The target is the Phage-Barnase-EndoU-ColicinE5/D-RelE like nuclease 2 domain-containing protein from the Patescibacteria group.

Target sequence: MDRIIIDAVDYRGHRVILTEKKWQEKSKQHPELKSKTFLKNLEDTIKNPEEVWEDYSDKSNKICCYKKYSKVSYVKVIIWCSSTPCNVVSAFETNKIKEEIYQPDIKRLK

Starting nanobody, numbered sequentially along its chain: QVQLQESGGGLVQAGGSLRLSCAASERADDLDSYGWFRQGPGKEREFAAAISLTFGTTYYADSVKGRFTISRDNDKNTVYLQMNSLKPDDTAVYYCAASDWVVTNLSELLASFAYWGQGTQVTVSS

Co-folded model of the target and the binder:
């Protein structure tokens, strides 16, 4: 059984988890995931996001939660809810809230 | 800045026990990994024991396995090293180290230690 490193209730009341396997996989691309402080901010962004965007591009229940922790950057958390509990599929620091050419498929929820 | 304070060192007879403590003062909530290192007379500093707090994983050098136990206080930013069945060869200055990284193996853990205490002397007499 894969260990769970984040187990939180999101702003909607849904249970959201981050598994050790996913965390290790995504830490290769996003080394900030190894930081204890970043993991604390990640959990807070799940619970208390400042902005939430829905991505319809792959017809999944994916949302992107953002919260600002510095003047120049956000924590972004991508949550997928095709099953219960929902899963964090990626998270990283970014200076940009994504607005892509596929904007009809992306909707602000908060 | 993170500051680590060791305590619990002293003089003990062979076969005896001591418990070392390591308390983190500033930014303790940012720390996830702790380790104990030791430096005996005329020797290089060597790894003794370590713990990753997120996963609760512990690591031990072969020379201390079965005799030393690293643990944490769930309510405090304090990590302990219980040292049993002490031998004269355990005589050393013991250093606490800490990291703000969440790690999954010993190699990553040893590479991650960034904060060091001043050390506490343990002397084991015959």
């Amino acid at each position: 059984m894969d260990r769970i490193i984040i187990d939180a209730v999101d702003y909607r009341g849904h249970r959201v988890i981050l598994t050790e396997k996913k965390w290790q996989e995504k830490s290769k691309q996003h080394p900030e995931l190894k930081s204890k402080t970043f993991l604390k901010n990640l959990e807070d962004t799940i619970k208390n996001p400042e902005e939430v965007w829905e991505d319809y591009s792959d017809k999944s229940n994916k949302i992107c939660c953002y919260k600002k922790y510095s003047k120049v950057s956000y924590v972004k958390v991508i949550i997928w809810c095709s099953s219960t509990p929902c899963n964090v599929v990626s998270a990283f620091e970014t200076n940009k809230i994504k607005e892509e050419i596929y904007q009809p498929d992306i909707k602000r929820l908060k | 800045q993170v500051q680590l304070q060791e305590s619990g060192g002293g003089l003990v007879q062979a076969g005896g026990s001591l418990r070392l403590s390591c308390a983190a003062s500033e930014r303790a909530d940012d720390l996830d990994s702790y380790g104990w290192f030791r430096q005996g007379p005329g020797k290089e500093r060597e790894f003794a024991a370590a713990i990753s707090l997120t996963f609760g994983t512990t690591y031990y050098a072969d020379s201390v396995k079965g005799r030393f136990t690293i643990s944490r206080d769930n309510d405090k930013n304090t990590v302990y090293l219980q040292m049993n069945s002490l031998k004269p060869d355990d005589t050393a200055v013991y250093y606490c180290a800490a990291s703000d990284w969440v790690v999954t193996n010993l190699s990553e853990l040893l590479a991650s230690f960034a904060y060091w205490g001043q050390g506490t002397q343990v002397t084991v007499s015959s």

Every structure and outcome here is a computed prediction, untested in the laboratory.

## Candidate 1: Asp30

We begin with D30L, which is predicted to diminish binding. In the nanobody's CDR1 loop, Asp30 hydrogen-bonds to the target's Thr37 and forms a salt bridge with its Lys40. Leucine can do neither, and the variant finds no reliable placement on the target. The starting sequence remains our working design.

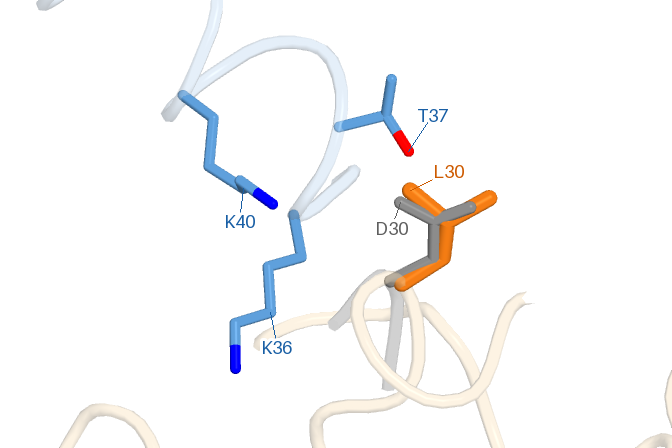
D30L beside target Lys36, Thr37 and Lys40, with the old side chain gray, the new one orange and target residues blue. Each close-up shows one of several predicted models, with close polar atoms joined by dashes; some don't hold up in repeat predictions, and the text doesn't count them.

## Candidate 2: Phe55 and Asp100

With F55M/D100Y, predicted binding diminishes. Phe55, in CDR2, rests against the target's Arg3, Glu20 and Trp23, while Asp100, in CDR3, makes a backbone-to-backbone hydrogen bond with target Lys36. Methionine gives up a flat ring, and tyrosine trades charge for bulk. The binding geometry becomes uncertain, and either swap could be responsible.

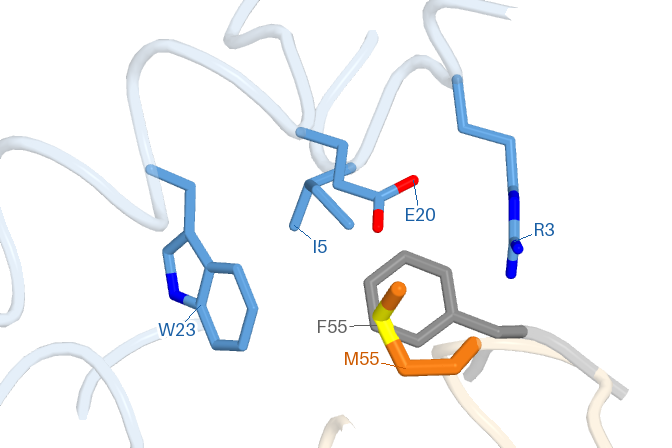
F55M with target Arg3, Ile5, Glu20 and Trp23.

## Candidate 3: Phe55

F55L on its own is predicted to diminish binding, with no dependable arrangement of the two proteins emerging. Leucine is still hydrophobic, but it is smaller and branched. We can infer that the patch around target Trp23 prefers phenylalanine's broad aromatic face, so the ring stays.

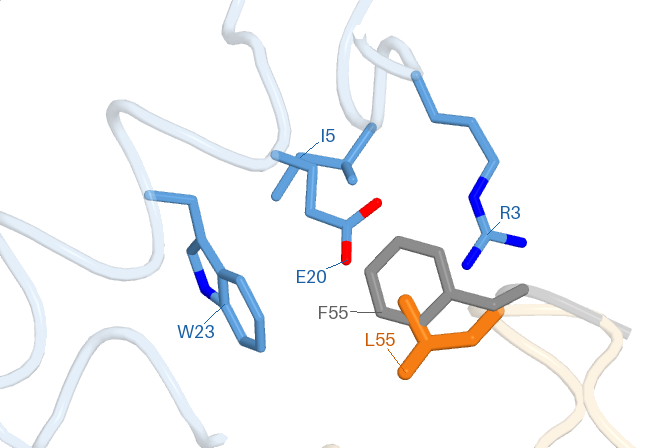
F55L overlaid on the earlier design's pose, with target Arg3, Ile5, Glu20 and Trp23.

## Candidate 4: Asp30

Reversing a charge with D30K leaves predicted binding about the same. Asp30's bonds to target Thr37 and Lys40 disappear, and the lysine only grazes Lys36 and Thr37. However, the nanobody's Asp29 picks up a salt bridge to Lys40, and its Trp101 settles against target Lys34. These contacts may offset the loss, and a polar lysine may suit the spot better than leucine does. Without a gain, the swap is set aside.

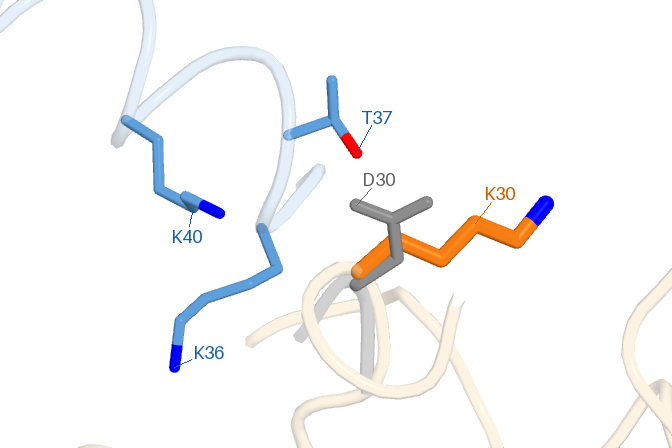
D30K near target Lys36, Thr37 and Lys40.

## Candidate 5: Asp29 and Phe55

The pair D29Y/F55D is expected to diminish binding. In the working design, Asp29 only brushes target Lys36 and Lys40, while Phe55 has close packing to lose. Aspartate at 55 would replace that ring with a negative charge near target Glu20. This is a plausible cause, but the variant's position is unresolved and the tyrosine may contribute too.

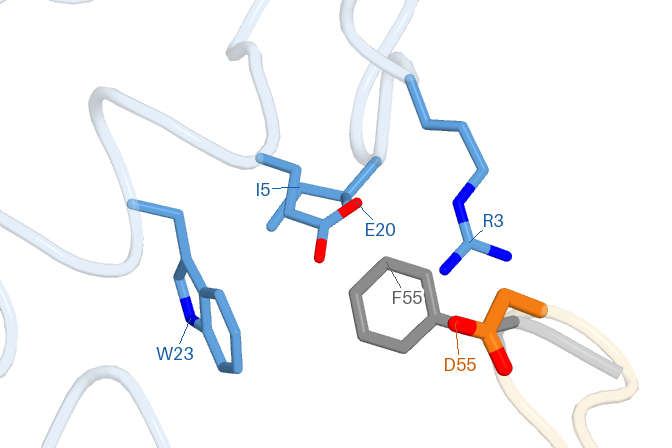
F55D superimposed on the earlier design's pose, with target Arg3, Ile5, Glu20 and Trp23.

## Candidate 6: Asp32 and Glu108

D32Q/E108S is predicted to diminish binding sharply. Asp32 in CDR1 lies against target Lys36 and pairs with its charge, and Glu108 in CDR3 forms a salt bridge with target Lys34. Both replacements are neutral, and no convincing complex results. Giving up both charge pairs probably explains the drop, though we cannot apportion it.

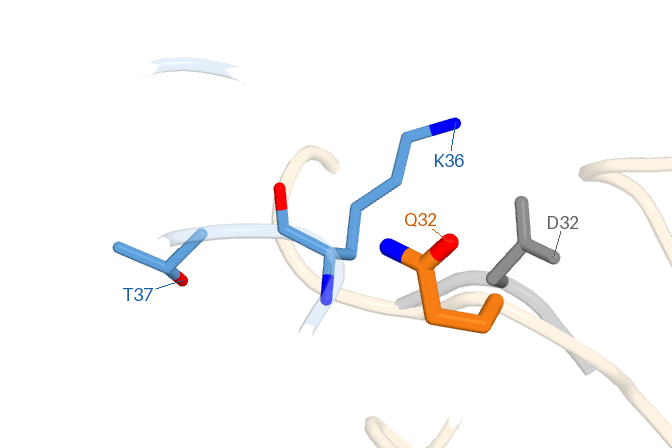
D32Q placed on the earlier design's pose, near target Lys36 and Thr37.

## Candidate 7: Asp32 and Asp100

For D32N/D100N, the prediction is diminished binding. Both aspartates contact target Lys36, Asp32 through its side chain and Asp100 through its backbone. Asparagine preserves their size and could in principle keep the backbone bond, yet the fit becomes uncertain. That suggests negative charge near this lysine matters at one or both positions.

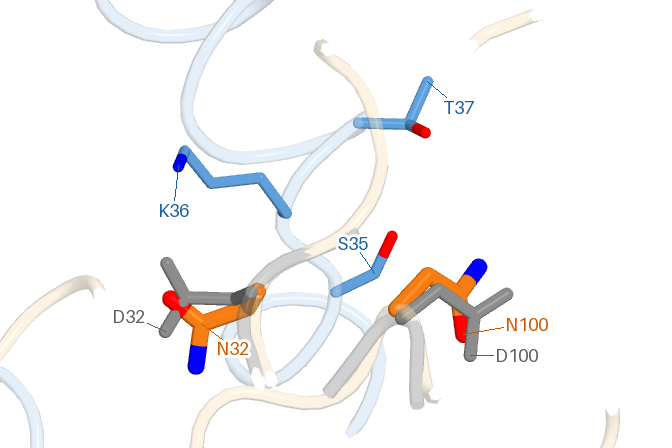
D32N/D100N with target Ser35, Lys36 and Thr37.

## Candidate 8: Trp101 and Phe113

W101I/F113L, both in CDR3, is predicted to boost binding. Isoleucine skims target Lys34 much as tryptophan does, and neither residue at 113 makes lasting contact with the target. These contacts don't explain the gain. Smaller side chains might help the loop settle, but neither swap can take the credit alone. Both enter the working design.

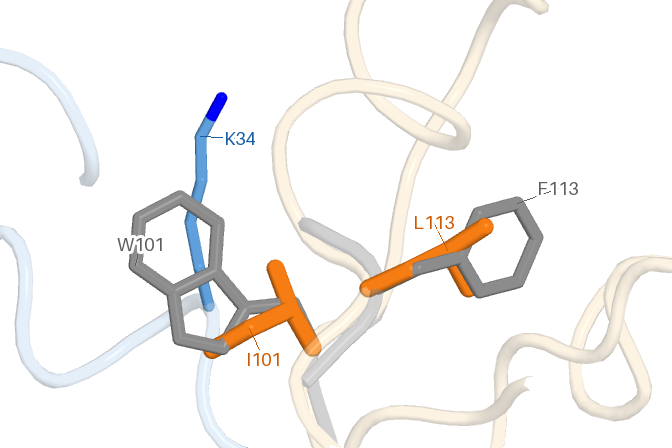
W101I/F113L with target Lys34.

## Candidate 9: Thr54 and Thr57

Predicted binding diminishes steeply with T54A/T57I, in CDR2. Thr54 now nestles against Ile5 on a target strand, and Thr57 lightly touches Arg3 in a target loop. Alanine offers less packing surface and no hydroxyl, while isoleucine presents hydrocarbon to a charged arginine. Either could hurt, and the variant has no clear placement. Both threonines stay.

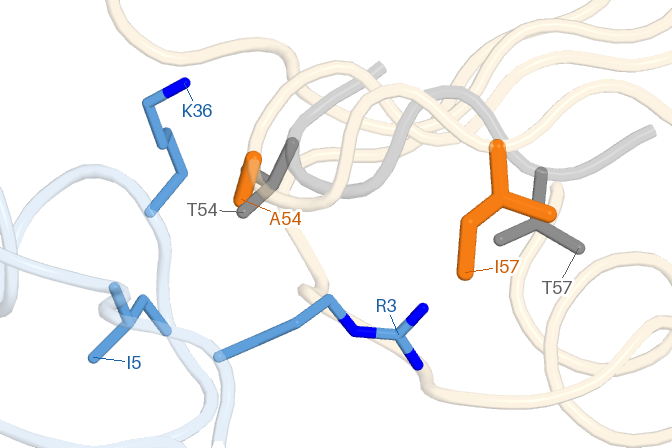
T54A/T57I with target Arg3, Ile5 and Lys36.

## Candidate 10: Leu31 and Glu108

L31M/E108D is expected to diminish binding greatly. At CDR1 position 31, methionine just grazes target Lys36, as leucine does. The visible change is at 108, where aspartate keeps the charge but loses the salt bridge to target Lys34. Being one carbon shorter, it probably cannot reach, although an effect of the methionine is not excluded.

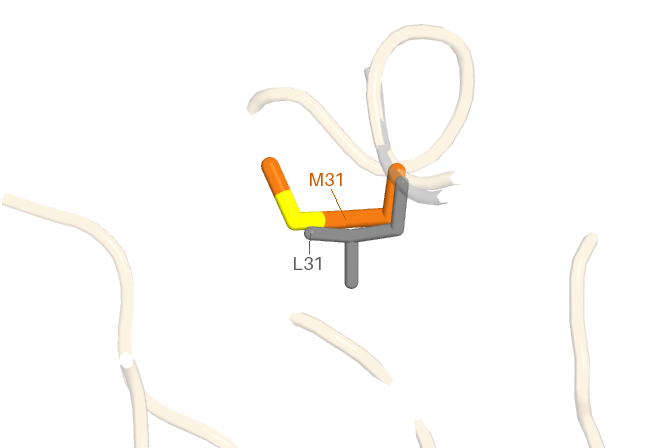
L31M, with no target residue near enough to be drawn.

## Candidate 11: Asp32 and Asp100

With D32F/D100E, we see a large predicted drop in binding. Phenylalanine cannot reproduce Asp32's salt bridge to target Lys36. Glutamate preserves the charge at 100 but lengthens a residue whose backbone bonds to that same lysine. The complex is too uncertain to separate these effects, but keeping an acid at 100 is not enough here.

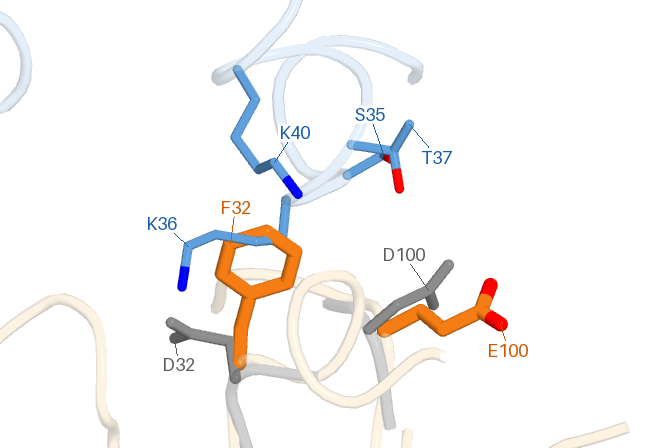
D32F/D100E laid over the earlier design's pose, with target Ser35, Lys36, Thr37 and Lys40.

## Candidate 12: Asp30 and Asp32

D30S/D32Y is predicted to diminish binding severely. Together these aspartates engage Lys36, Thr37 and Lys40 on a target helix. Serine and tyrosine can form hydrogen bonds but not salt bridges, and the nanobody finds no trustworthy position. Since Asp30 can be replaced by lysine at little cost, suspicion leans toward position 32, without proof.

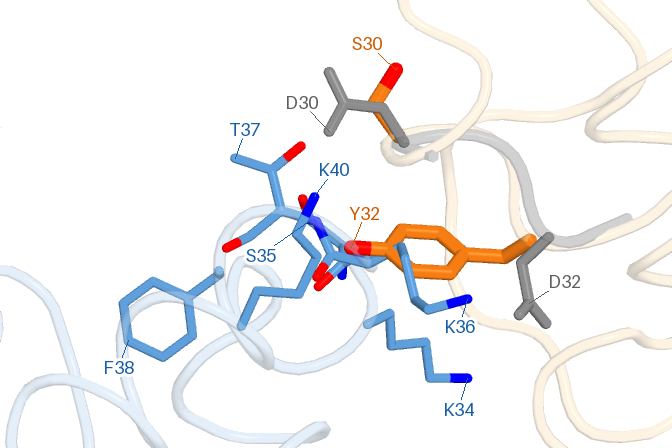
D30S/D32Y set onto the earlier design's pose, with target Lys34, Lys36, Thr37 and Lys40 among the residues drawn.

## Candidate 13: Phe55

F55L, now in the design carrying Ile101 and Leu113, is predicted to diminish binding. This time we can see the contacts. Leu55 makes a backbone hydrogen bond to target Arg3 but loses the ring's packing against Arg3, Glu20 and Trp23. Its neighbor Thr54 also comes away from target Ile5. One hydrogen bond apparently cannot repay that lost surface.

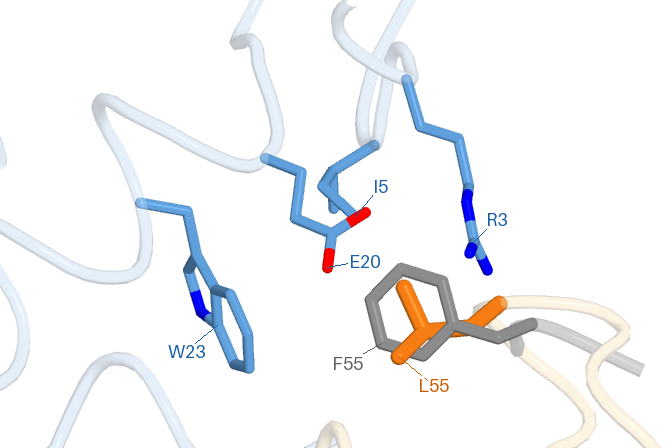
F55L among target Arg3, Ile5, Glu20 and Trp23.

## Candidate 14: Ile101

The swap I101F is expected to diminish binding. Phenylalanine packs against target Lys34, which isoleucine only skims, so contact alone does not explain the result. Perhaps a ring here strains the loop, which would also fit the gain when tryptophan leaves in candidate 8. We keep isoleucine.

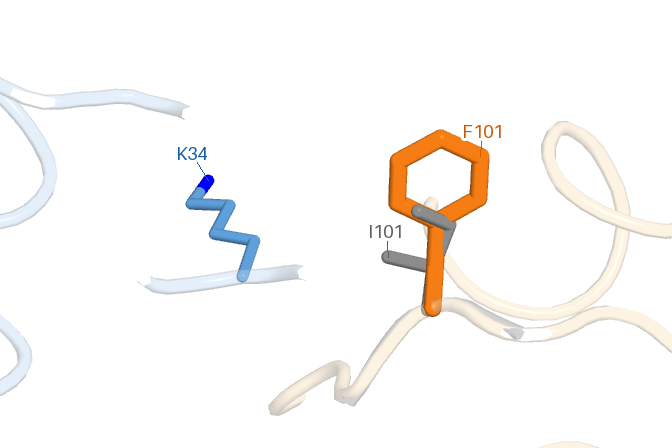
I101F beside target Lys34.

## Candidate 15: Leu31 and Phe55

Combining L31A/F55L diminishes predicted binding. Alanine at 31 retains a faint touch on target Lys36. Leu55 again exchanges the ring's packing for a backbone bond to target Arg3, and Thr54 again loses target Ile5. Because F55L alone does the same, it likely accounts for the decline, and alanine offers no rescue.

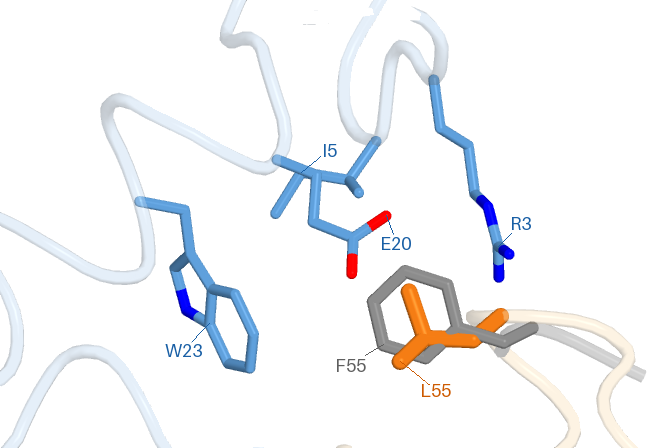
F55L with target Arg3, Ile5, Glu20 and Trp23.

## Candidate 16: Thr57

T57D is predicted to boost binding. Where threonine only brushes target Arg3, aspartate forms a salt bridge, its carboxylate complementing the arginine's positive guanidinium group. Since this is a single swap, the gain belongs to it, most likely through that new charge pair. Asp57 joins the working design.

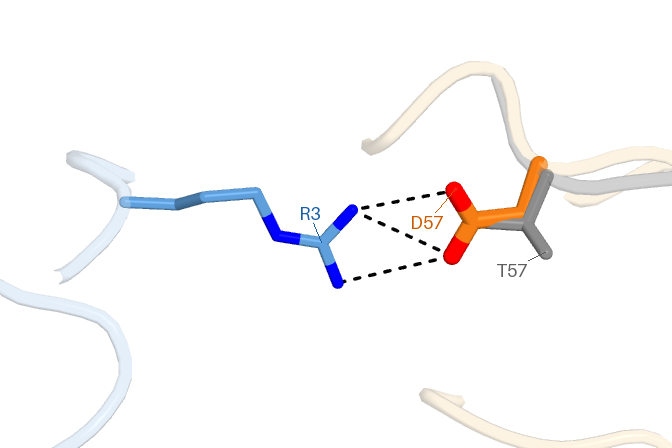
T57D next to target Arg3.

## Candidate 17: Thr104 and Ser107

With T104N/S107R, in CDR3, the prediction is a boost in binding. Asparagine keeps threonine's packing against target Trp23 and hydrogen bond to Gln24, and its longer amide side chain adds a bond to Glu20. Position 107 has no sustained target contact as serine or arginine. Elsewhere, Phe55 gains a backbone bond to target Arg3, and the nanobody's Val102 gains packing against target Lys34. Asn104 is the likelier contributor, but it is never tested alone. Both swaps carry forward.

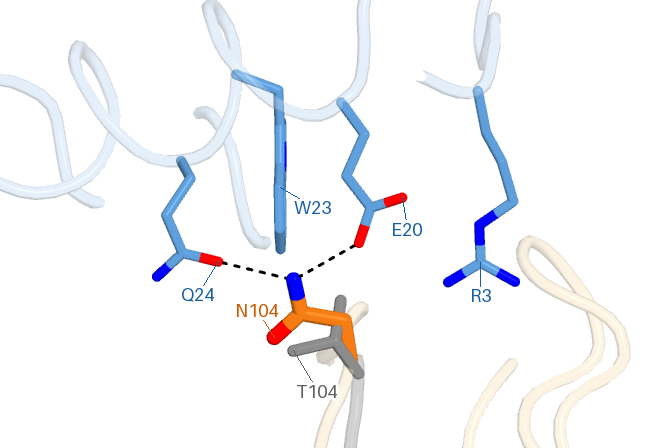
T104N with target Arg3, Glu20, Trp23 and Gln24.

## Candidate 18: Asp29 and Asp32

D29Q/D32L is predicted to diminish binding substantially. Asp29 now makes a backbone hydrogen bond to target Lys40, which glutamine could in principle keep. Leucine, however, cannot preserve Asp32's salt bridge to target Lys36. That makes it the stronger suspect, though the swaps come together and yield no well-defined complex. Neither is kept.

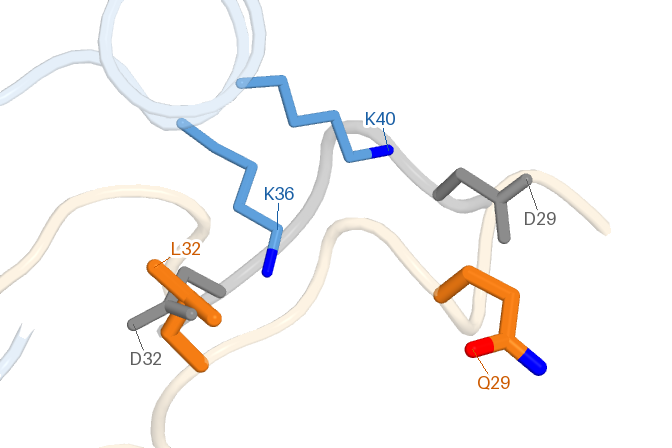
D29Q/D32L near target Lys36 and Lys40.

## What this target wants

The best design is candidate 17, carrying T57D/W101I/T104N/S107R/F113L. It is predicted to bind far better than the start, with a confidently modelled interface.

Its sequence: QVQLQESGGGLVQAGGSLRLSCAASERADDLDSYGWFRQGPGKEREFAAAISLTFGDTYYADSVKGRFTISRDNDKNTVYLQMNSLKPDDTAVYYCAASDIVVNNLRELLASLAYWGQGTQVTVSS

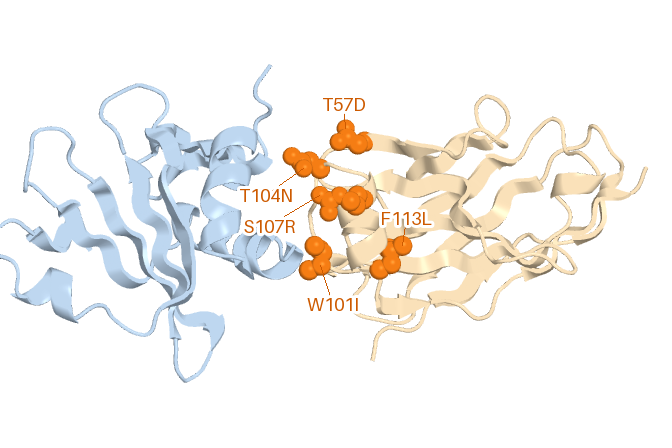
The whole final complex, with the target pale blue, the nanobody pale orange and side chains that differ from the start as orange spheres.

The predictions favor acids facing the target's positive charges: Asp32 at Lys36, Asp57 at Arg3, Glu108 at Lys34 and, less strictly, Asp30 at Lys40. Every candidate replacing Asp32 or Glu108 fares worse, although each carries a second swap. Reach seems to matter as well as charge at 108.

Around target Trp23, they favor the aromatic Phe55 and a polar Asn104 that bonds to Glu20 and Gln24. The nanobody's Val102, never varied, packs against target Trp23, Lys34, Lys36 and Leu39. Backbone bonds run from Val102 to Lys34, Asp100 to Lys36 and Asp29 to Lys40, while Thr54 packs against target Ile5 and hydrogen-bonds to Lys36.

They argue against leucine at 30 or 55, phenylalanine in place of Ile101, and stripping several acids from the surface that meets the lysines. An added contact does not guarantee better predicted binding, but a complementary charge beside an otherwise lightly touched target residue is worth trying.